Mutating a minibinder against Sigma D regulator

The starting design is a 79-residue minibinder that lays its third helix across helices of the target, Sigma D regulator from Gammaproteobacteria. Hydrophobic side chains cover much of the contact, polar ones gather toward that helix's far end, and the second helix and a loop add support.

Target sequence: MLDSVAQDSRTASVVARWLAERNELLVLYCRLTGKRKDQVLPDKSQINQFCDILIDYVSAGHFEVYEQVVSLCDKKGPQSLQLLEEVFPRISKTTDIVVDFNDKYSDDQANEELMSQLDKDLSKLGEAIASRVELEDQLIDTLAEFH

Starting binder: SVIEEIEETIEELKEEAGDNEDAINIIEGVEEVFEIQKKRFEAIEESGKYSEVLKIFLEIFLRLILAKLKQVRILIRQN

Structure prediction before any mutation:
Amino acid sequence: MLDSVAQDSRTASVVARWLAERNELLVLYCRLTGKRKDQVLPDKSQINQFCDILIDYVSAGHFEVYEQVVSLCDKKGPQSLQLLEEVFPRISKTTDIVVDFNDKYSDDQANEELMSQLDKDLSKLGEAIASRVELEDQLIDTLAEFH
Amino acid sequence: SVIEEIEETIEELKEEAGDNEDAINIIEGVEEVFEIQKKRFEAIEESGKYSEVLKIFLEIFLRLILAKLKQVRILIRQN
């Protein structure tokens, strides 16, 4: 399914770049949670790097992938938009969690109290990322159907 | 509104960035994308049920623009 979407030249380029950012995000997430499992506080620079990729990944989906899906569904008529009616409100909820994490942790003024909350906030963020990946894969499947 | 907050944040960031050419380029890139999506959001407000889906899509997008600008603010203040 993803391979057939990758064969459309422009769509394939956009999806490939987007999925590469997803992979980088997941790697950095695992590094942060690995440090916390070892009782090590991550550097501010590591948190900032993670937040940068987090926002970039989420934004790239909206600017490049979701807009293509919306355009394709719009061309097919109003009934084809039912997938988006189901998916976008759920993506919106995960976006709240992403934005809240970024607002809380990309601030200059990280302190010991904030770091004590990091494990709970990373767990909540991980669940949101997993849900978002599932929803986004449904949208990618839609792009593959319309070649 | 989130649109007004974005506009204020862009103005503040340009002032804070001063002669920092890299920061200005990032802010202007975000501003260009924002203006396109602002016009789309305003055009959708008069539509029916399917415009509500597109409105949710654009609201999510505007919130992400603001989140990116907050990251730029932190970058500027660290330099």
């Amino acid at each position: 399914m993803l391979d057939s979407v990758a064969q459309d030249s422009r769509t394939a380029s956009v999806v490939a770049r987007w999925l590469a950012e997803r992979n980088e995000l997941l790697v950095l997430y695992c590094r942060l949670t690995g440090k916390r499992k070892d009782q090590v506080l991550p550097d501010k620079s590591q948190i900032n790097q993670f937040c940068d990729i987090l926002i970039d990944y989420v934004s790239a989906g909206h600017f490049e992938v979701y807009e293509q899906v919306v355009s394709l569904c719009d061309k097919k008529g109003p009934q084809s938009l039912q997938l988006l009616e189901e998916v976008f409100p759920r993506i919106s909820k995960t976006t709240d969690i992403v934005v809240d994490f970024n607002d809380k942790y990309s601030d200059d003024q990280a302190n010991e109290e904030l770091m004590s909350q990091l494990d709970k906030d990373l767990s909540k963020l991980g669940e949101a990322i997993a849900s978002r990946v599932e929803l986004e894969d449904q949208l990618i499947d839609t792009l593959a159907e319309f070649h | 509104s989130v649109i007004e907050e974005i506009e204020e944040t862009i103005e503040e960031l340009k002032e804070e960035a001063g002669d920092n050419e890299d920061a200005i380029n990032i802010i202007e890139g975000v501003e260009e994308v924002f203006e396109i999506q602002k016009k789309r959001f305003e055009a959708i407000e008069e539509s029916g049920k399917y415009s509500e889906v597109l409105k949710i899509f654009l609201e999510i997008f505007l919130r992400l623009i603001l989140a990116k600008l907050k990251q730029v603010r932190i970058l500027i203040r660290q330099n």

All structures and binding outcomes here are predicted, and none is measured. Each step mutates the parent sequence, meaning the best design so far, and mutated positions always belong to the binder.

Q: Binder V53 rests on target L84 and E85, and binder F57 on target H62, Y66, E67 and F88. What follows from V to D at position 53 with F to M at position 57?

A: Computed binding goes down, and the binder has no reliable placement. A carboxylate beside target E85 and the missing ring could each contribute.

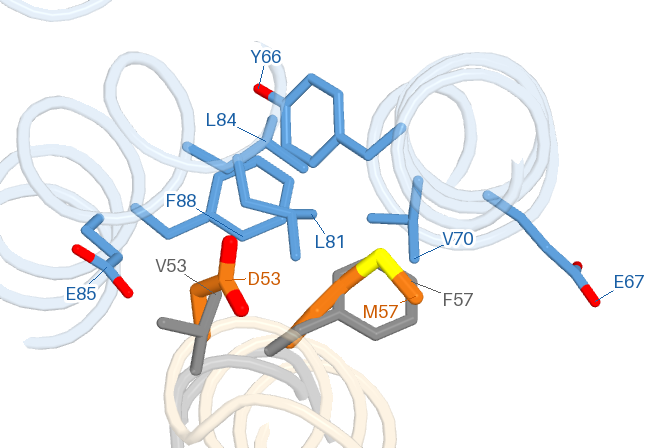
V to D at position 53 and F to M at position 57, old side chains gray and new orange, with target Y66, L84, E85 and F88 in blue. Only one of the repeated predictions is pictured each time, with dashes for its possible hydrogen bonds; a bond that most other predictions lack is treated as absent in the text.

Q: Binder Y50, in the loop, touches target L81, while binder A67 grazes target I55, V99 and N102. What about Y to P at position 50 with A to G at position 67?

A: The pair sends computed binding down. The complex becomes uncertain, perhaps because proline constrains the loop or glycine loosens the helix.

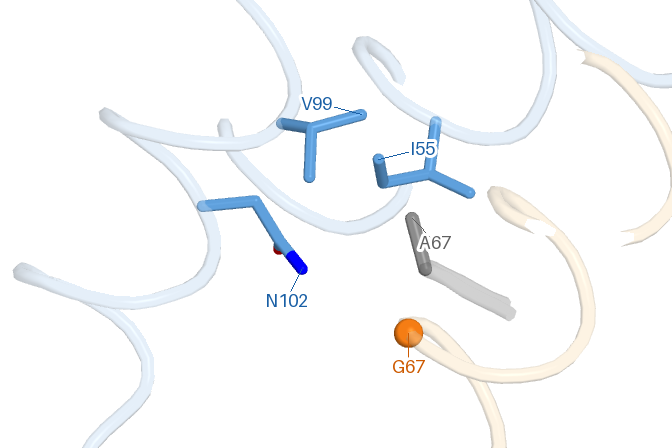
A to G at position 67, near target I55, V99 and N102.

Q: Binder Q71 lies against target I55 and N102, hydrogen bonding to N102 and the C51 backbone. What does Q to R at position 71 do?

A: Computed binding goes up sharply, and the mutation is kept. Arginine forms a salt bridge with target D52, hydrogen bonds to N48, N102 and S106, and lies along C51 and I55. Its reach and positive charge probably suit this polar, acidic patch.

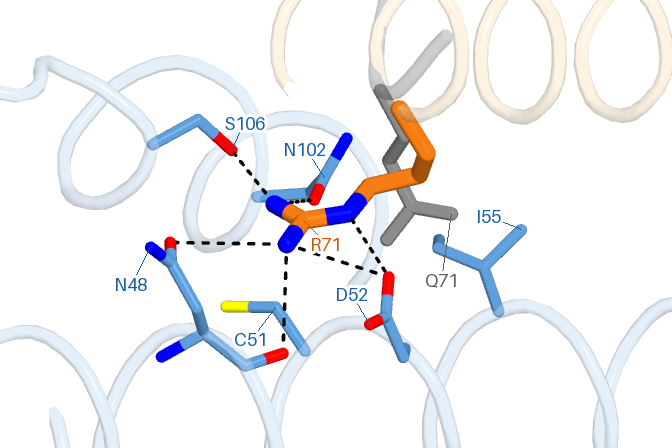
Q to R at position 71, among target N48, D52, N102 and S106.

Q: Binder F57 sits among target H62, Y66, E67 and F88, and binder R71 pairs with target D52. How does F to V at position 57 fare with R to F at position 71?

A: Computed binding goes far down, with no dependable arrangement predicted. Valine likely underfills its site, and phenylalanine cannot replace arginine's polar bonds.

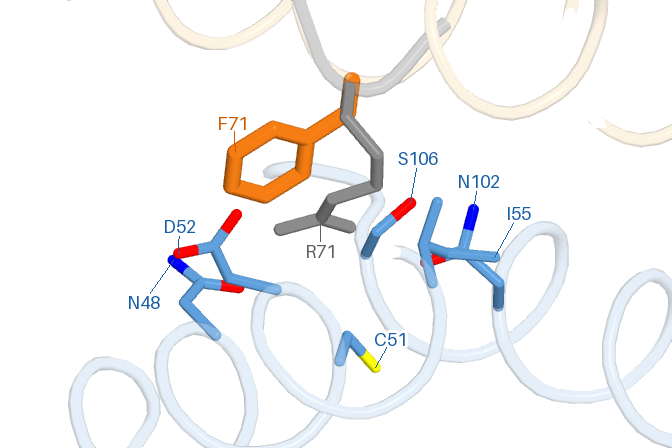
R to F at position 71, near target N48, D52 and N102.

Q: With binder F57 against those same neighbors, what does F to T at position 57 do alone?

A: It takes computed binding down. Threonine only brushes target H62, E67 and F88, although binder R63 gains a hydrogen bond to target S92. The site appears to need a larger side chain.

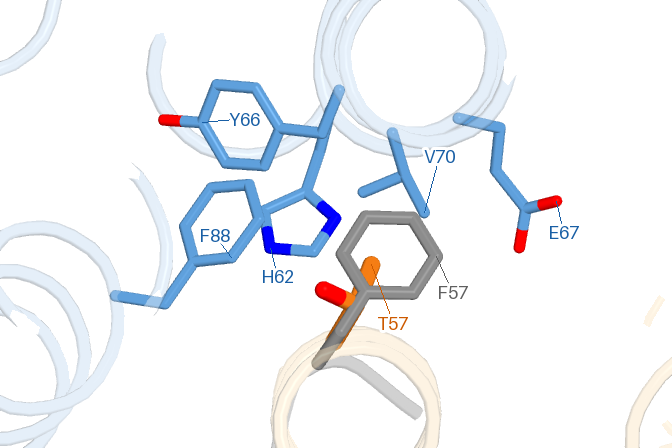
F to T at position 57, near target H62, Y66, E67 and F88.

Q: Binder V33 touches target F63, and binder R71 bonds to the patch around target D52. What comes of V to I at position 33 with R to I at position 71?

A: Computed binding goes down steeply, and the binder's placement is unresolved. Losing arginine's bonds is a plausible cause, though neither mutation is isolated.

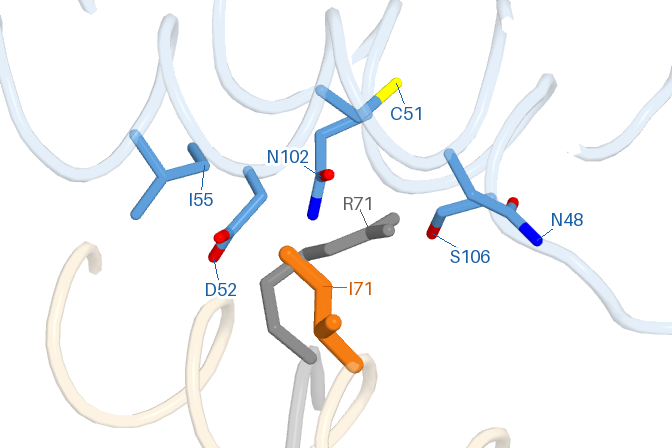
R to I at position 71, near target D52, I55 and N102.

Q: Binder A67 now rests on target I55, and binder K68 forms a salt bridge with target D56. What about A to G at position 67 with K to R at position 68?

A: Computed binding goes down by a wide margin, leaving no trustworthy contacts to inspect. Since arginine retains the charge, suspicion falls on glycine weakening the helix, but arginine's shape could also matter.

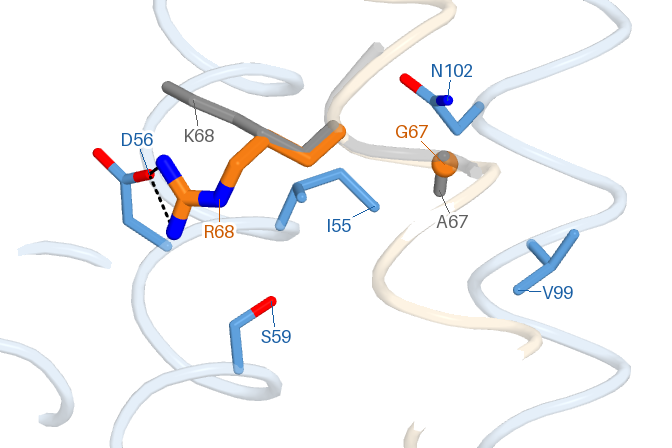
A to G at position 67 and K to R at position 68, near target I55 and D56.

Q: Binder L54 meets target V70, while binder R71 reaches target D52 and its polar neighbors. What follows from L to M at position 54 with R to L at position 71?

A: Computed binding goes far down, and no convincing complex emerges. Every hydrophobic replacement for R71 has fared similarly, suggesting a need for its polar bonds, though each came with another mutation.

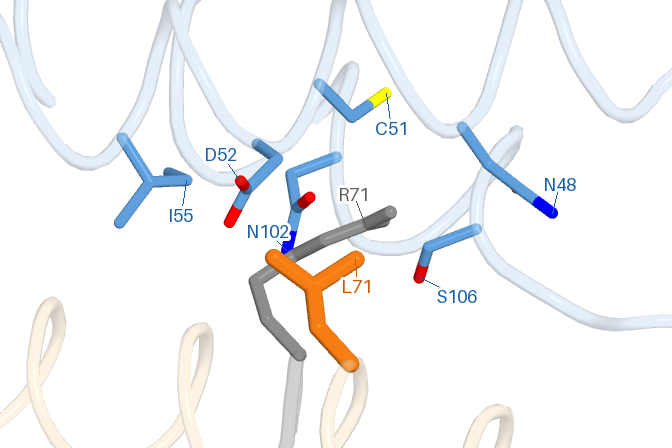
R to L at position 71, near target N48, D52 and S106.

Q: Binder I56 lightly contacts target F88 and S92, and binder F57 nestles against target H62, Y66, E67 and F88. How does I to L at position 56 fare with F to Q at position 57?

A: Together they bring computed binding down. Leucine settles against target F88, P89 and S92, but glutamine offers only a hydrogen bond to the H62 backbone. Binder I60 and A67 also lose packing with target T95 and I55, respectively. The lost ring probably outweighs the gains.

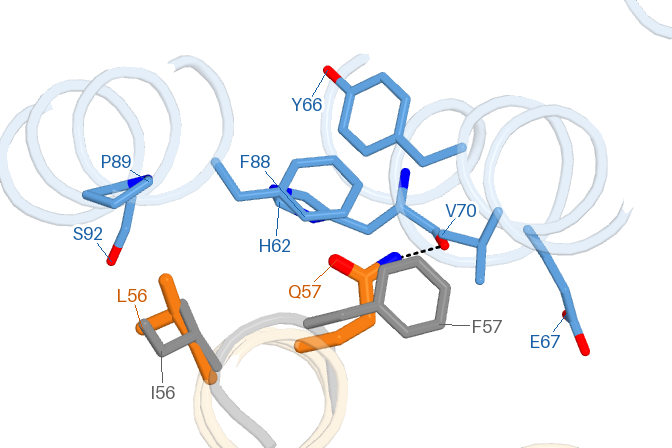
I to L at position 56 and F to Q at position 57, near target H62, F88 and P89.

Q: Binder R40 and K68 form salt bridges with target E67 and D56, respectively. What happens with R to N at position 40 and K to N at position 68?

A: Computed binding goes down heavily. The docking is uncertain, plausibly because short, neutral asparagines cannot sustain either bridge.

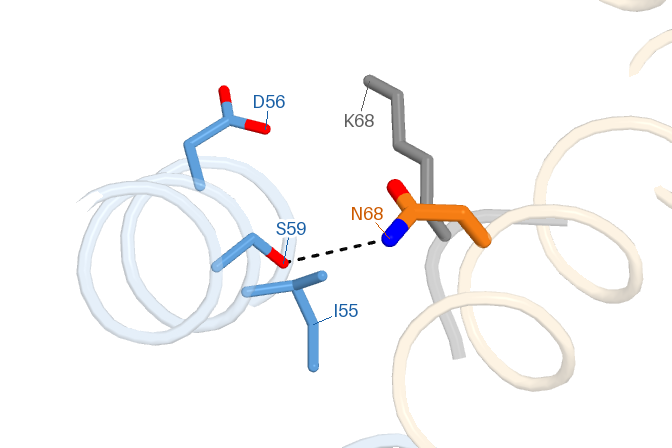
K to N at position 68, near target I55, D56 and S59.

Q: Binder F57 contacts target H62, Y66, E67 and F88, and binder I60 contacts target H62, S92 and T95. What about F to Y at position 57 with I to M at position 60?

A: Computed binding goes up, and both mutations join the parent sequence. Tyrosine keeps the ring's contacts, adds target V70, and hydrogen bonds to E67 and the H62 backbone. Methionine extends to target F88 and I91. Both seem to fill the site better, so the credit cannot be divided.

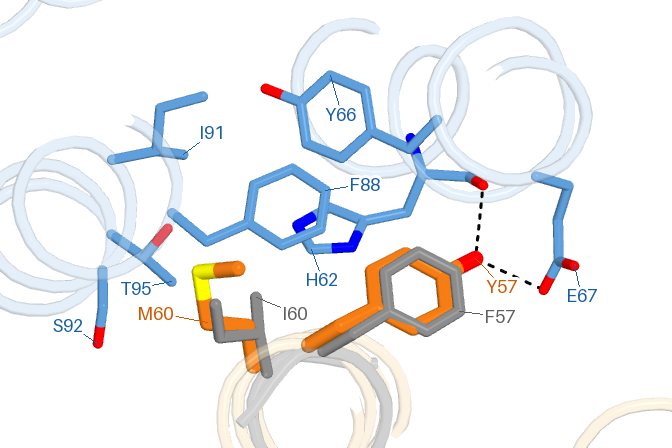
F to Y at position 57 and I to M at position 60, near target H62, E67, F88 and I91.

Q: Binder V53 leans on target L84, E85 and F88. What does V to F at position 53 do?

A: Computed binding holds about level, so valine stays. Phenylalanine keeps those neighbors and adds target L81, suggesting room for bulk but little reward for it.

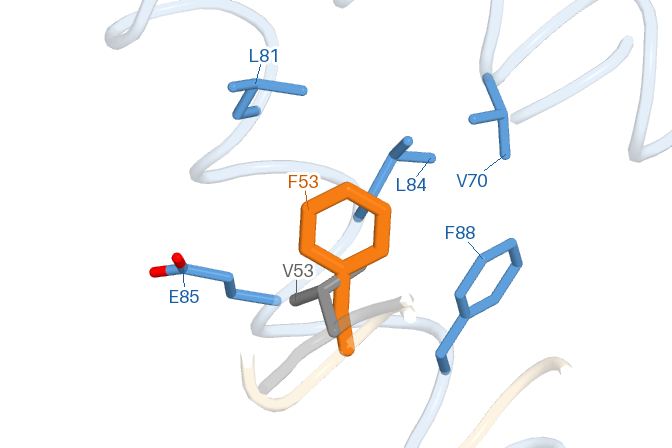
V to F at position 53, near target L81, L84, E85 and F88.

Q: Binder V53 has those same contacts, and binder Y57 spans target H62, Y66, E67, V70 and F88. What comes of V to N at position 53 with Y to H at position 57?

A: This step moves computed binding down. Asparagine adds a hydrogen bond to the target E85 backbone. Histidine bonds to target H62 and E67 but loses Y66 and V70, and binder M60 loses target F88. Hydrogen bonds apparently do not repay the lost packing.

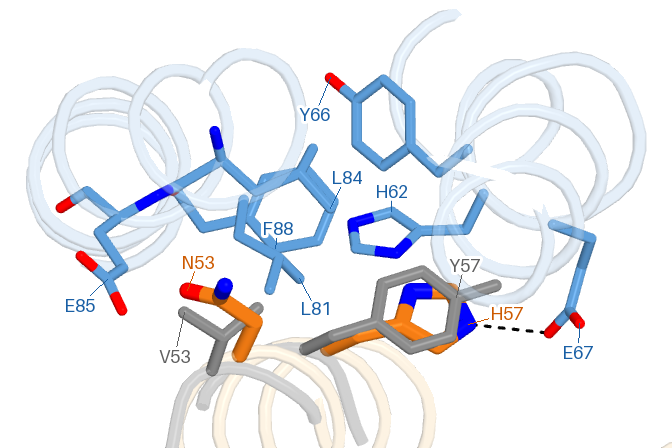
V to N at position 53 and Y to H at position 57, near target H62, Y66, E67 and E85.

Q: Binder F61 presses on target H62 and F63, and binder I74 on target S106. What follows from F to S at position 61 with I to V at position 74?

A: Computed binding goes up greatly, and both are carried forward. Serine keeps the ring's neighbors and hydrogen bonds to target H62 through its side chain and backbone, while valine still touches target S106. Binder Q37 and I65 now reach target F63, and the binder Y57 backbone bonds to target H62, though binder R63 loses packing with target D96. Removing the ring may let the helices settle closer, but valine could contribute too.

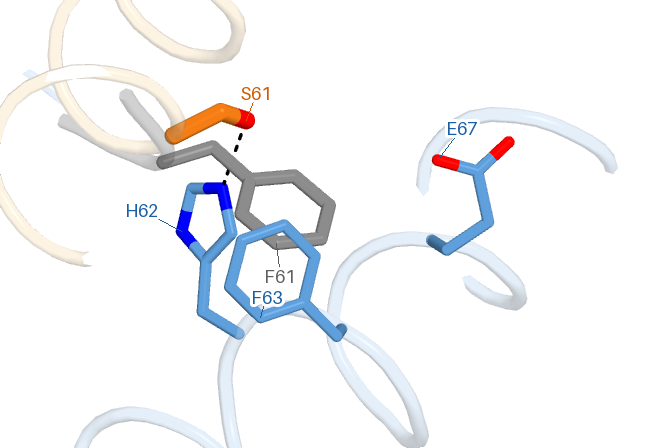
F to S at position 61, near target H62, F63 and E67.

Q: Binder D22 and I27, in the second helix, make no lasting contact with the target. What about D to E at position 22 with I to L at position 27?

A: Computed binding is essentially unchanged, and the parent sequence stands. Neither new residue engages the target, which likely explains the indifference.

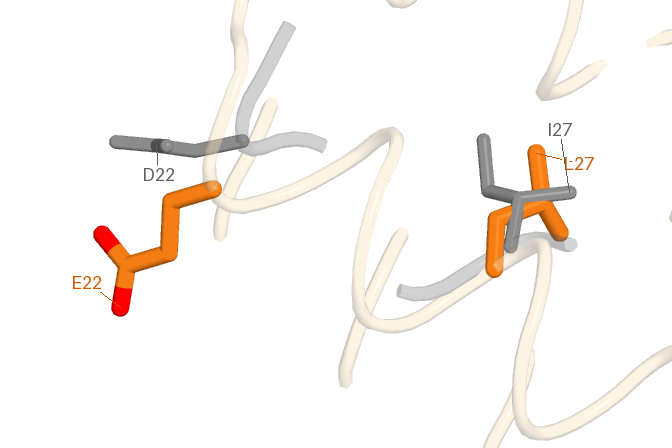
D to E at position 22 and I to L at position 27, with no target residue near enough to draw.

Q: Binder R40 pairs with target E67, and binder S61 bonds to target H62 and touches F63. How does R to T at position 40 fare with S to G at position 61?

A: Here computed binding goes down. Threonine loses the salt bridge, glycine keeps only the backbone bond to target H62, and binder Y57 loses its hydrogen bond to target E67. These losses probably outweigh new packing between binder K68 and target I55.

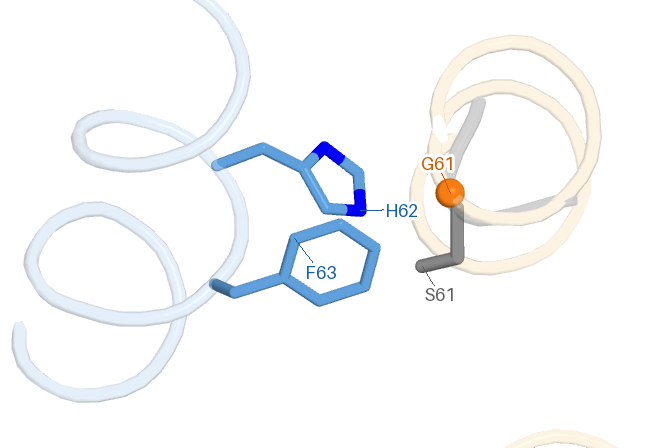
S to G at position 61, near target H62 and F63.

Q: Binder V33 touches target F63, while binder L66 has no consistent target partner. What happens with V to L at position 33 and L to M at position 66?

A: Computed binding stays about the same, and neither is kept. Leucine still meets target F63, and methionine stays off the interface. Binder M60 and L64 gain packing with target T95 and F63, respectively, without evident benefit.

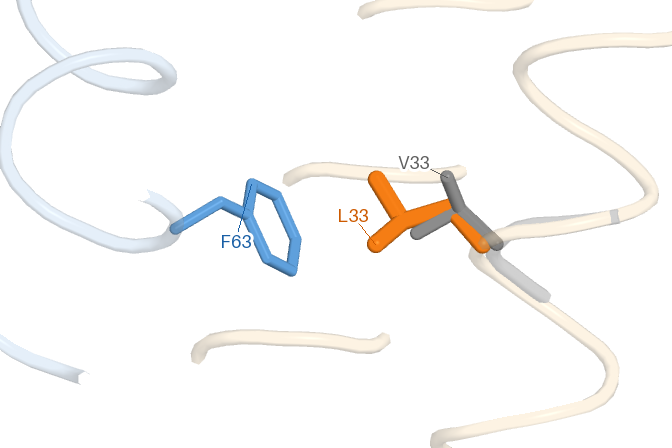
V to L at position 33, beside target F63.

The best design overall carries Y57, M60, S61, R71 and V74. Its computed binding is far above the starting design's, and its interface is predicted with confidence.

Final binder: SVIEEIEETIEELKEEAGDNEDAINIIEGVEEVFEIQKKRFEAIEESGKYSEVLKIYLEMSLRLILAKLKRVRVLIRQN

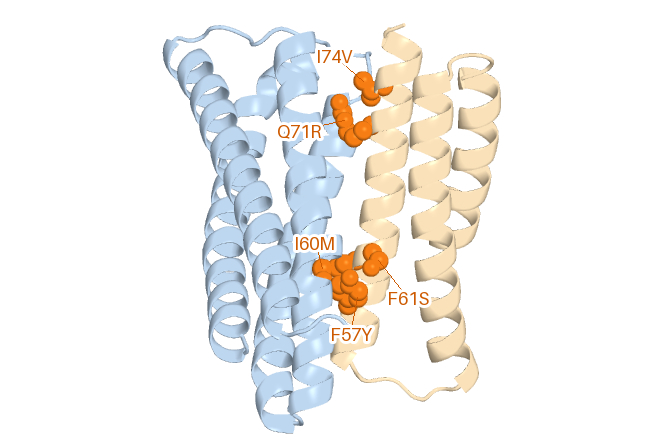
The whole final complex, with the target pale blue, the binder pale orange and side chains that differ from the start as orange spheres.

Against this target, the predictions favor arginine at binder position 71, reaching target D52 and the surrounding hydrogen bond partners. This is the one gain traced to a single mutation. They also favor a large aromatic at position 57, best as tyrosine alongside methionine at 60, filling the surface around target H62 and F88. Small, polar serine at 61 does well beside target H62, though it is tested only together with valine at 74.

In support, the favored design keeps hydrophobic side chains at binder positions 33, 53, 56 and 64, and positive charges at 40, 63 and 70 facing target E67, D96 and D103. Extra bulk at 33 or 53 brings no clear predicted gain. The predictions argue against smaller residues at 57 and, on the evidence of paired mutations only, against hydrophobic residues at 71, glycine at 61 or 67, and removing the charges at 40 and 68.